Researcher: Which surface does the binder cover on this Rap1a/Tai family immunity protein from Pelagibacterium sp.? The binder is a 77-residue minibinder.

The target sequence is: MDGNELHQECESYSPACWGFVAGVADALESIAGSAIPHTCRPLEVELRQVVDLAKNTLAENPAQRHRAAFNILAEAFAETWPCR

The starting binder is: MKKKKKKKIKKELIEFFKFYIEGFLELLELISEQLEEIKKSGKFNKEAREILKELIKARENFIKRIEKLLKMMEKMI

Predicted complex (target, then binder):
Amino acid sequence: MDGNELHQECESYSPACWGFVAGVADALESIAGSAIPHTCRPLEVELRQVVDLAKNTLAENPAQRHRAAFNILAEAFAETWPCR
Amino acid sequence: MKKKKKKKIKKELIEFFKFYIEGFLELLELISEQLEEIKKSGKFNKEAREILKELIKARENFIKRIEKLLKMMEKMI
């Protein structure tokens, strides 16, 4: 799935958007100490907030939508909720 | 009707879980690509072993989450 496809799904808050975003976020949180970007979101962050971040990132960066949606989200999540 | 609403909810949950699985599987594909690049370079090293350990851990975590999702889906039937 590329950023164009995810952007379409997330504009309507479709089940596909909710599912893909949740799956990417959970995957990135399941790893630690790797060469792969990961995220450490606070426990208080709701899934709706994660979806809104993904939606806004895609909406605000049209030039990047041709990239794989996973990579776009991984970068946005790691920047917003860095691990320490 | 209540029956139609229940059927619509099931379809939306199935769609959610399908794309949840797709989103999670993207991580495993990325790790596999990194391992293939290391194999092509011919430089198997300590960093490659750590990436392999992360792949194994990610696969184990994925299996656990899928089992949980399947149990939740069984309760809806």

Modeller: It covers a largely nonpolar helix face from target Pro15 to Ala27, the following loop around Ile36, and Phe70 on another helix. The binder's first helix supplies most contacts, and its second reaches target Asp26 and the loop. All structures and binding outcomes here are computed predictions, with no assay behind them.

Researcher: What does p.Phe62His do to the starting binder?

Modeller: It is predicted to bind better and becomes the incumbent, the design that subsequent variants build on and are compared with. On the binder's second helix, Phe62 has no consistent contact, whereas His62 rests against target Ala27. Binder Phe24 also reaches target Gly23, and binder Arg65 hydrogen-bonds to the target's Asp26 backbone. The smaller, more polar ring may let this edge settle closer.

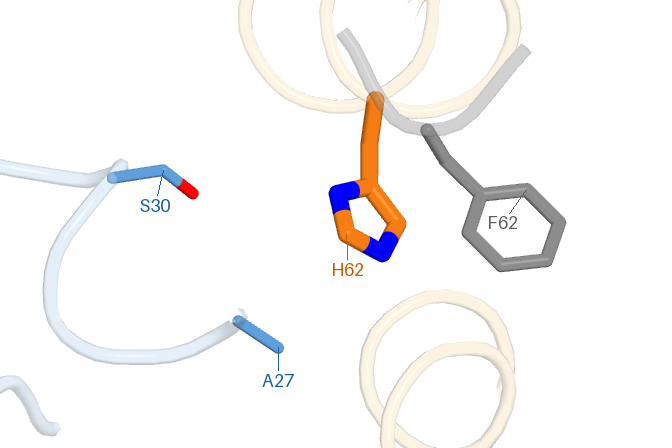
The p.Phe62His mutation near target Ala27 and Ser30, with the old side chain gray, the new one orange and target residues blue. In every panel, a dashed line is a polar contact in that particular model; the text counts only contacts that most of the models share.

Researcher: What about p.Glu26Lys, on the first helix?

Modeller: Predicted binding is about the same, so the incumbent stays. Binder Glu26 lies against target Phe20 and Phe70, and lysine keeps only Phe70. Tolerance of a reversed charge suggests that the side chain's carbon stem matters more than its tip.

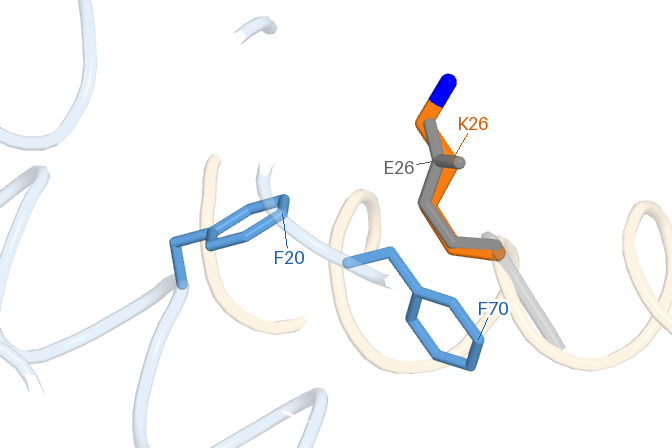
The p.Glu26Lys mutation beside target Phe20 and Phe70.

Researcher: And p.Phe19Tyr/p.Gly23Val/p.Glu26Lys?

Modeller: This variant is predicted to bind far worse. Binder Gly23 only grazes target Phe20, Gly23, Val24 and Phe70, while valine presses against them. Binder Tyr19 loses target Gly19, and binder Lys26 loses contact altogether. Since lysine alone is tolerated, valine wedging the helices apart is plausible, though the tyrosine could contribute.

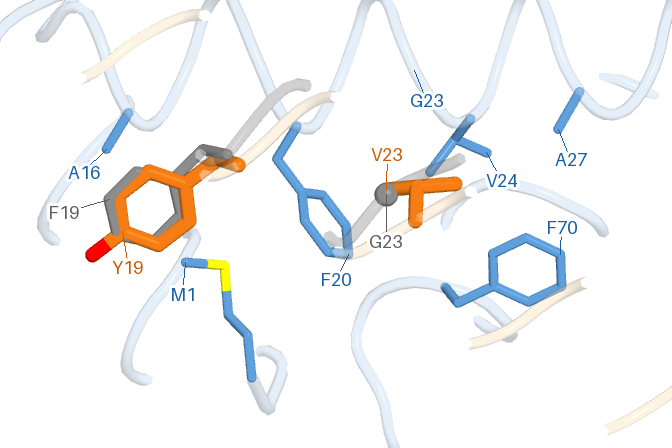
The p.Phe19Tyr/p.Gly23Val mutations near target Ala16, Phe20, Val24 and Phe70.

Researcher: How does p.Glu26Val/p.Glu54Asp/p.Arg65His fare?

Modeller: Far worse binding is predicted. Binder Asp54 gains a hydrogen bond to target Ser34, but binder Val26 loses target Phe20, and binder His65 lacks arginine's bonds to target Ser30 and the Asp26 backbone. Histidine may be too short, although the mutations' effects cannot be separated.

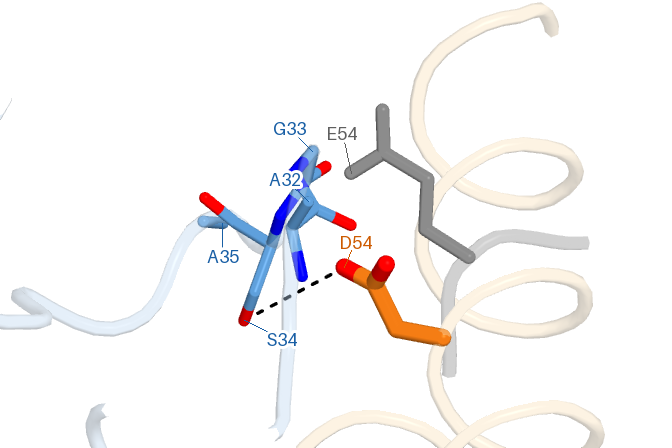
The p.Glu54Asp mutation beside target Gly33, Ser34 and Ala35.

Researcher: What happens with p.Glu12Arg/p.Phe16Met/p.Glu26Ala?

Modeller: It is predicted to bind worse. Binder Arg12 meets target Pro15 as glutamate does. Binder Met16 keeps target Trp18 but exchanges Gly19 for Pro15, and binder Ala26 loses target Phe20. Giving up a flat ring and a long stem may leave this face less well covered.

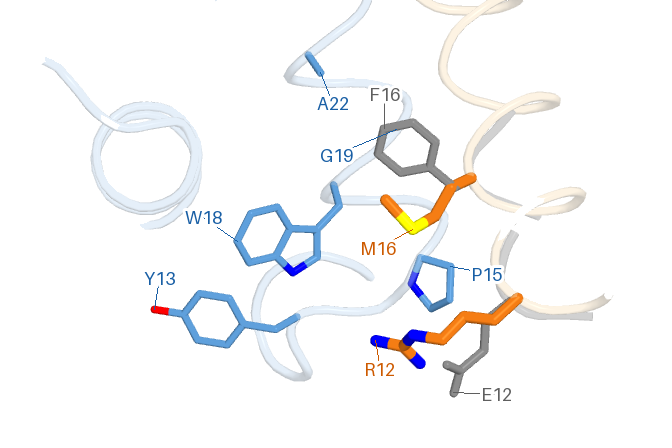
The p.Glu12Arg/p.Phe16Met mutations near target Pro15, Trp18 and Gly19.

Researcher: And p.Arg65Tyr by itself?

Modeller: The prediction is worse binding. Binder Arg65 hydrogen-bonds to target Ser30 and the Asp26 backbone, whereas tyrosine finds no lasting partner. Binder His62 also leaves target Ala27. Despite new contacts elsewhere, this polar edge seems to suit a long, flexible hydrogen-bond donor.

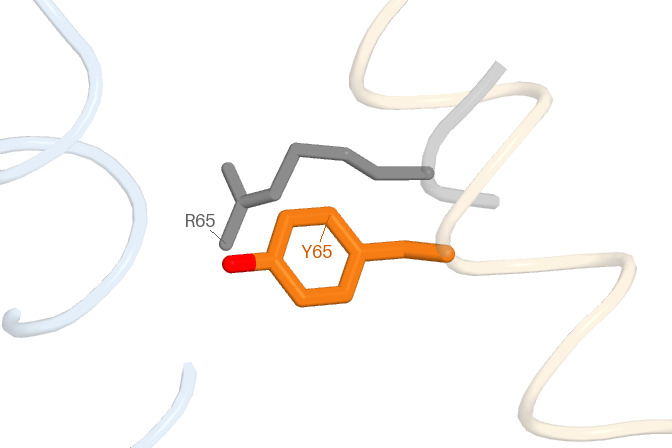
The p.Arg65Tyr mutation, with no target residue close enough to be drawn.

Researcher: What comes of p.Glu12Leu/p.Ile31Leu/p.Ala58Val?

Modeller: Predicted binding is far worse. Binder Leu12 and Leu31 retain contact with target Pro15 and Ile36 respectively, and binder Val58 just brushes target Ser30. Binder Arg65 trades its backbone bond to target Asp26 for a salt bridge. These modest shifts don't explain so large a drop.

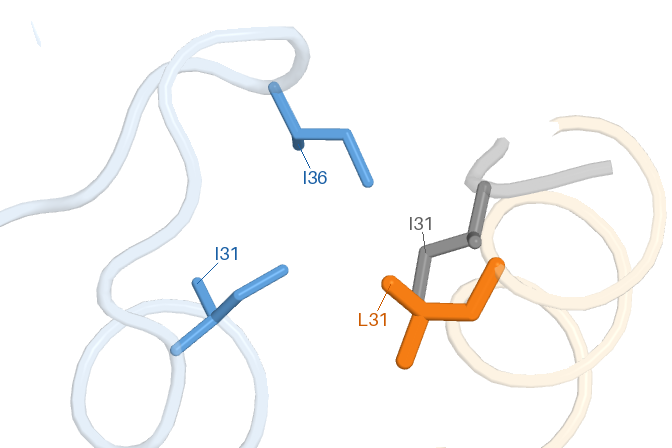
The p.Ile31Leu mutation beside target Ile31 and Ile36.

Researcher: What about p.Phe19Ile/p.Phe24Tyr/p.Leu55Arg?

Modeller: The variant is predicted to bind worse. Binder Tyr24 adds a hydrogen bond to target Ser30, and binder Arg55 adds one to the target's Ala35 backbone. However, binder Ile19 misses target Met1, which phenylalanine reaches, and binder Glu12 and Glu15 leave target Pro15. Loosening that end may outweigh the added bonds.

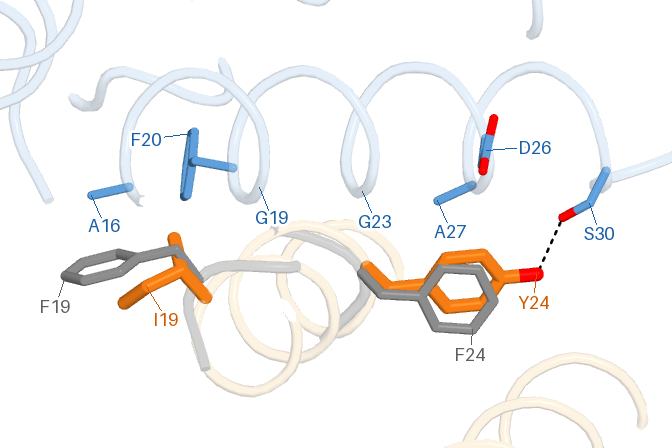
The p.Phe19Ile/p.Phe24Tyr mutations near target Ala16, Phe20, Asp26 and Ser30.

Researcher: And p.Phe16Leu/p.Phe19Arg/p.Phe24Ile?

Modeller: Binding is predicted to be worse. Binder Arg19 keeps phenylalanine's partners, but binder Leu16 loses target Trp18, and binder Ile24 loses target Asp26 and Ala27. Broad rings probably cover this shallow face more fully than branched chains, though no mutation is isolated.

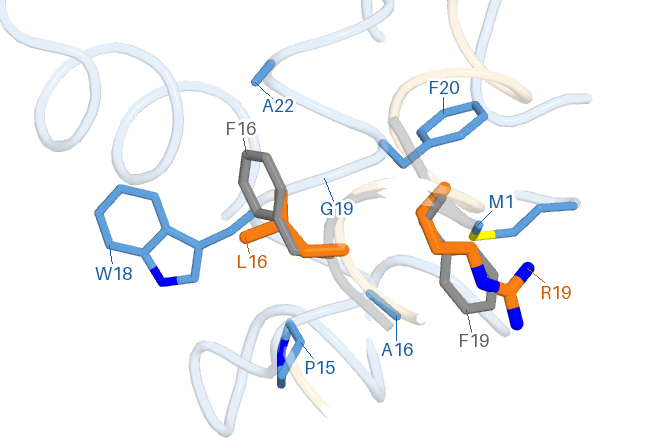
The p.Phe16Leu/p.Phe19Arg mutations near target Met1, Trp18, Gly19 and Phe20.

Researcher: How does p.Gly23Val/p.Phe24Tyr/p.Glu54Ile compare?

Modeller: It is predicted to bind far worse. Binder Val23 again fills the space against the target helix, while binder Tyr24 keeps only target Ala27 and binder Ile54 skims the loop. Binder Glu22 and Glu26 lose target Phe20 and Phe70 respectively, which fits valine pushing its neighbours away.

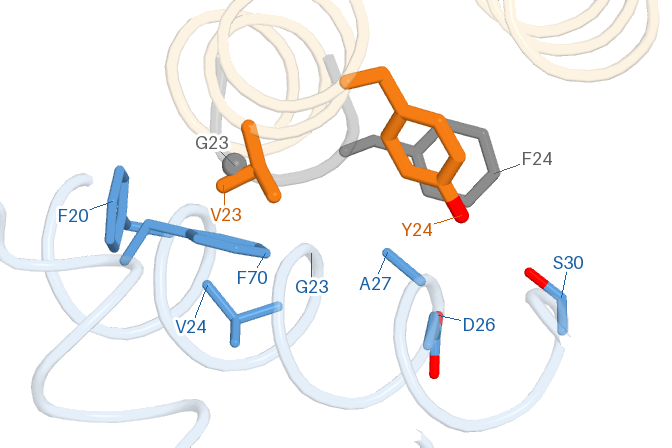
The p.Gly23Val/p.Phe24Tyr mutations near target Phe20, Val24, Ala27 and Phe70.

Researcher: What does p.Glu22His/p.Leu30Ile/p.Gln34Ile do?

Modeller: The predictions have it binding worse. Binder His22 still meets target Phe20, binder Ile30 keeps target Phe70 but swaps Pro37 for Ile36, and binder Ile34 gains target Ile36. Binder Arg65 loses its backbone bond to target Asp26, but the contacts offer no clear cause.

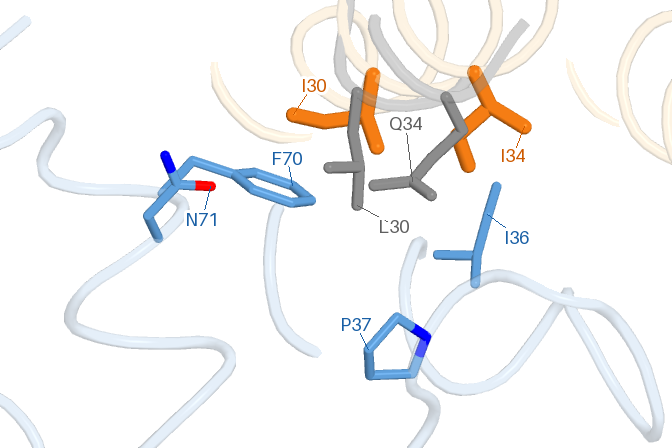
The p.Leu30Ile/p.Gln34Ile mutations near target Ile36, Pro37 and Phe70.

Researcher: What about p.Tyr20Glu?

Modeller: Far worse binding is expected, and the complex cannot be modelled reliably. In the incumbent, binder Tyr20 lies across target Gly19, Ala22 and Gly23 and hydrogen-bonds to Asp26. Glutamate would remove that ring and bring a negative charge near the aspartate.

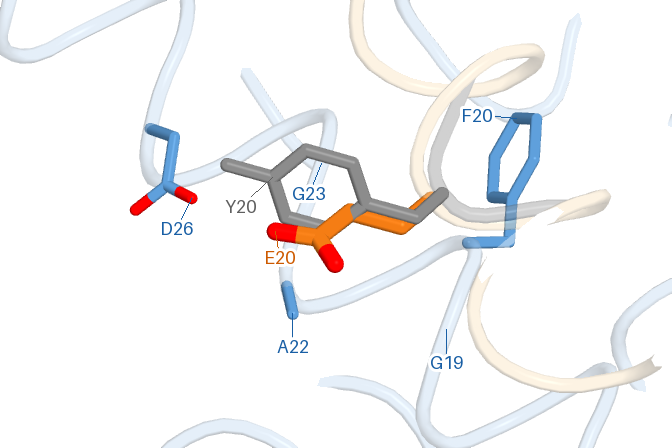
The p.Tyr20Glu mutation near target Gly19, Ala22, Gly23 and Asp26.

Researcher: And p.Tyr20Asn, which is uncharged?

Modeller: That too is predicted to bind far worse. Binder Asn20 touches target Gly19 and hydrogen-bonds to its backbone, but no longer reaches Ala22, Gly23 or Asp26. Charge repulsion therefore seems insufficient to explain this position, and tyrosine's breadth and reach probably matter.

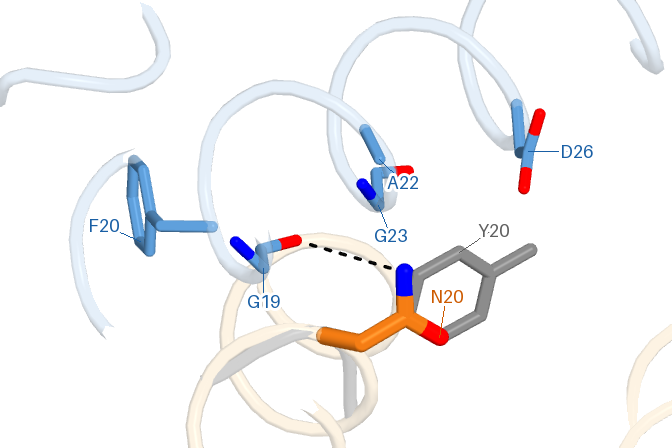
The p.Tyr20Asn mutation near target Gly19, Ala22, Gly23 and Asp26.

Researcher: How about p.Glu12Gln/p.Phe19Tyr/p.Tyr20Phe?

Modeller: Its predicted binding is far worse. Binder Gln12 and Tyr19 keep the old partners. Binder Phe20 covers the same patch as tyrosine but cannot hydrogen-bond to target Asp26, and binder Phe24 loses target Gly23 and Asp26. The missing hydroxyl may matter, although binder Tyr19 also appears in an earlier variant with a large predicted loss.

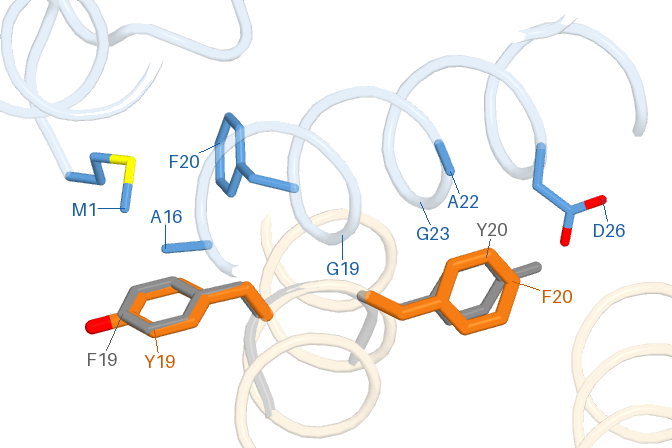
The p.Phe19Tyr/p.Tyr20Phe mutations near target Gly19, Phe20, Gly23 and Asp26.

Researcher: What happens with p.Leu27Glu?

Modeller: The variant is predicted to bind far worse. Binder Leu27 sits among target Ala27, Ile31 and Phe70. Glutamate keeps those contacts and adds Ile36, but burying a charge among nonpolar groups probably costs more than the extra contact returns.

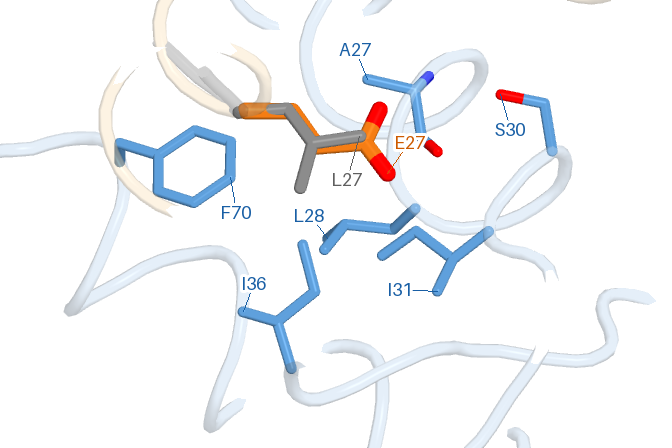
The p.Leu27Glu mutation among target Ala27, Ile31, Ile36 and Phe70.

Researcher: And p.Gly23Ile?

Modeller: The prediction is far worse binding, with no dependable placement of the binder. Binder Gly23 faces target Phe20, Gly23, Val24 and Phe70 at close range. This lone mutation supports the inference from the valine variants that a branched side chain has no room there.

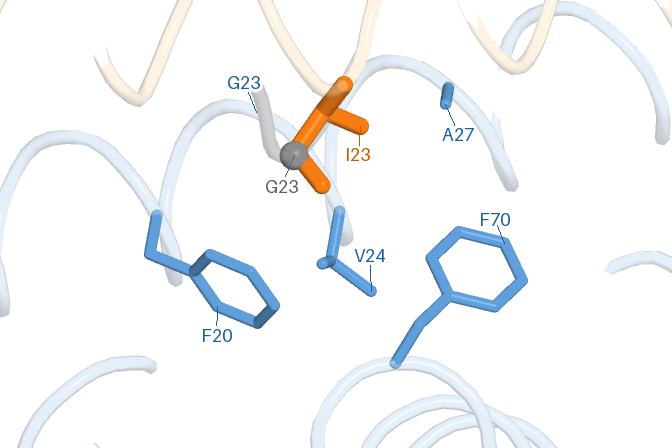
The p.Gly23Ile mutation facing target Phe20, Gly23, Val24 and Phe70.

Researcher: What does p.Leu27Phe give?

Modeller: It is predicted to bind far worse, and its position on the target is uncertain. Phenylalanine is nonpolar, but its rigid ring may not fit between target Ala27, Ile31 and Phe70. Taken with glutamate, this suggests that binder position 27 needs both leucine's shape and its nonpolar character.

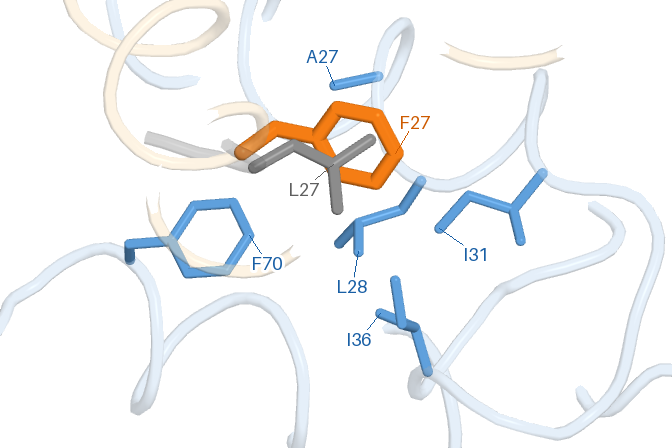
The p.Leu27Phe mutation among target Ala27, Ile31, Ile36 and Phe70.

Researcher: And p.Phe16Tyr/p.Tyr20Asp/p.Gly23His?

Modeller: Predicted binding is far worse, with no trustworthy arrangement from which to read contacts. Binder Asp20 removes the ring that reaches target Asp26, and binder His23 adds bulk where the helices meet. Either could suffice, so little can be said about binder Tyr16.

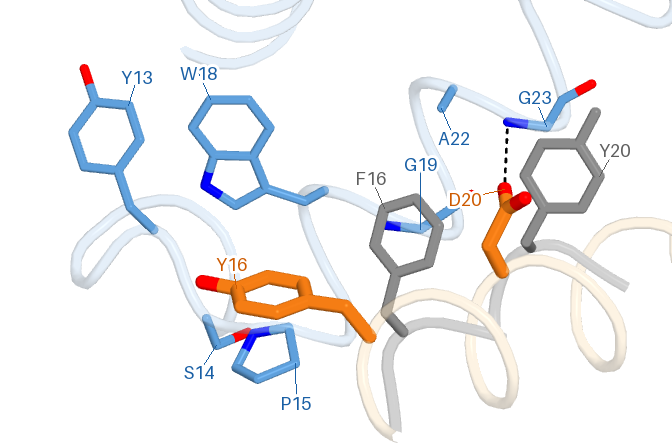
The p.Phe16Tyr/p.Tyr20Asp mutations near target Trp18, Gly19, Ala22 and Gly23.

Researcher: How does p.Glu22Met/p.Leu30Phe/p.Leu69Lys fare?

Modeller: It is predicted to bind better and replaces the incumbent. Binder Phe30 keeps leucine's contacts with target Pro37 and Phe70 and adds Ile36, which binder Ala58 now also meets. Binder Met22 touches target Phe20 more lightly than glutamate does, and binder Lys69 comes just within reach of target Asp26. Fuller coverage of the nonpolar loop is a plausible reason, but no mutation can be credited alone.

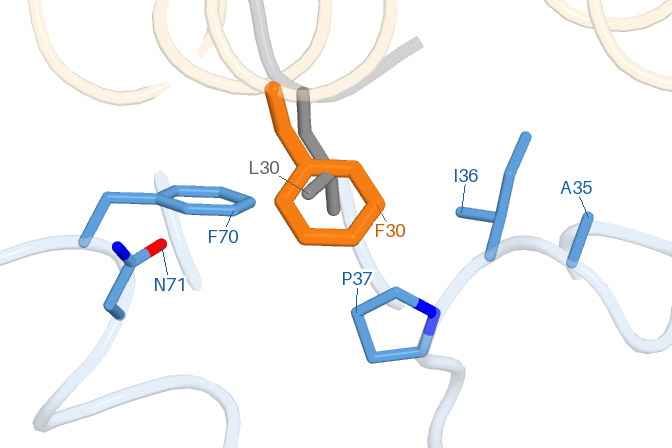
The p.Leu30Phe mutation near target Ile36, Pro37 and Phe70.

Researcher: Which design is best overall?

Modeller: The one carrying p.Glu22Met/p.Leu30Phe/p.Phe62His/p.Leu69Lys. It is predicted to bind far better than the start, and its interface is modelled with confidence.

Its sequence is: MKKKKKKKIKKELIEFFKFYIMGFLELLEFISEQLEEIKKSGKFNKEAREILKELIKARENHIKRIEKKLKMMEKMI

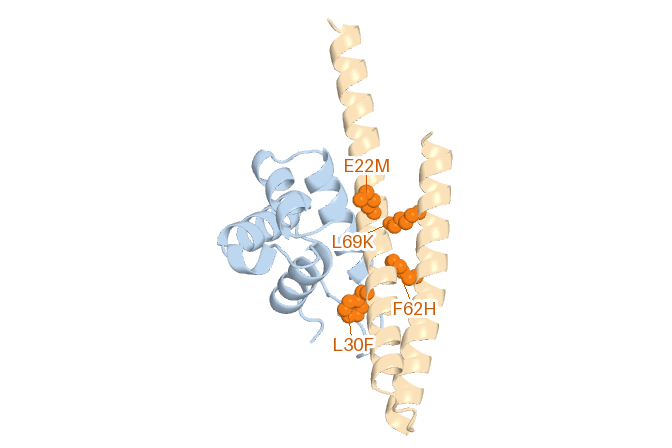
The whole final complex, with the target pale blue, the binder pale orange and side chains that differ from the start as orange spheres.

Researcher: What does this target want from a binder?

Modeller: The predictions favor a helix lying close against the target's glycine-rich face. On the binder, that means Gly23 at the tightest approach, Tyr20 spanning the flat patch and bonding to target Asp26, and Leu27 in the nonpolar hollow by target Ile31 and Phe70. Binder phenylalanines at 16, 19 and 24 appear to cover the surrounding surface well, and Phe30 suits target Ile36 and Pro37, though that evidence comes from combined mutations.

On the binder's second helix, the predictions favor His62 beside target Ala27 and Arg65 donating hydrogen bonds to the target backbone around Asp26. Binder position 26 accepts either charge on a long side chain. They argue against bulk at binder position 23, smaller polar residues at 20, a negative charge or a phenyl ring at 27, and a ring in place of arginine at 65.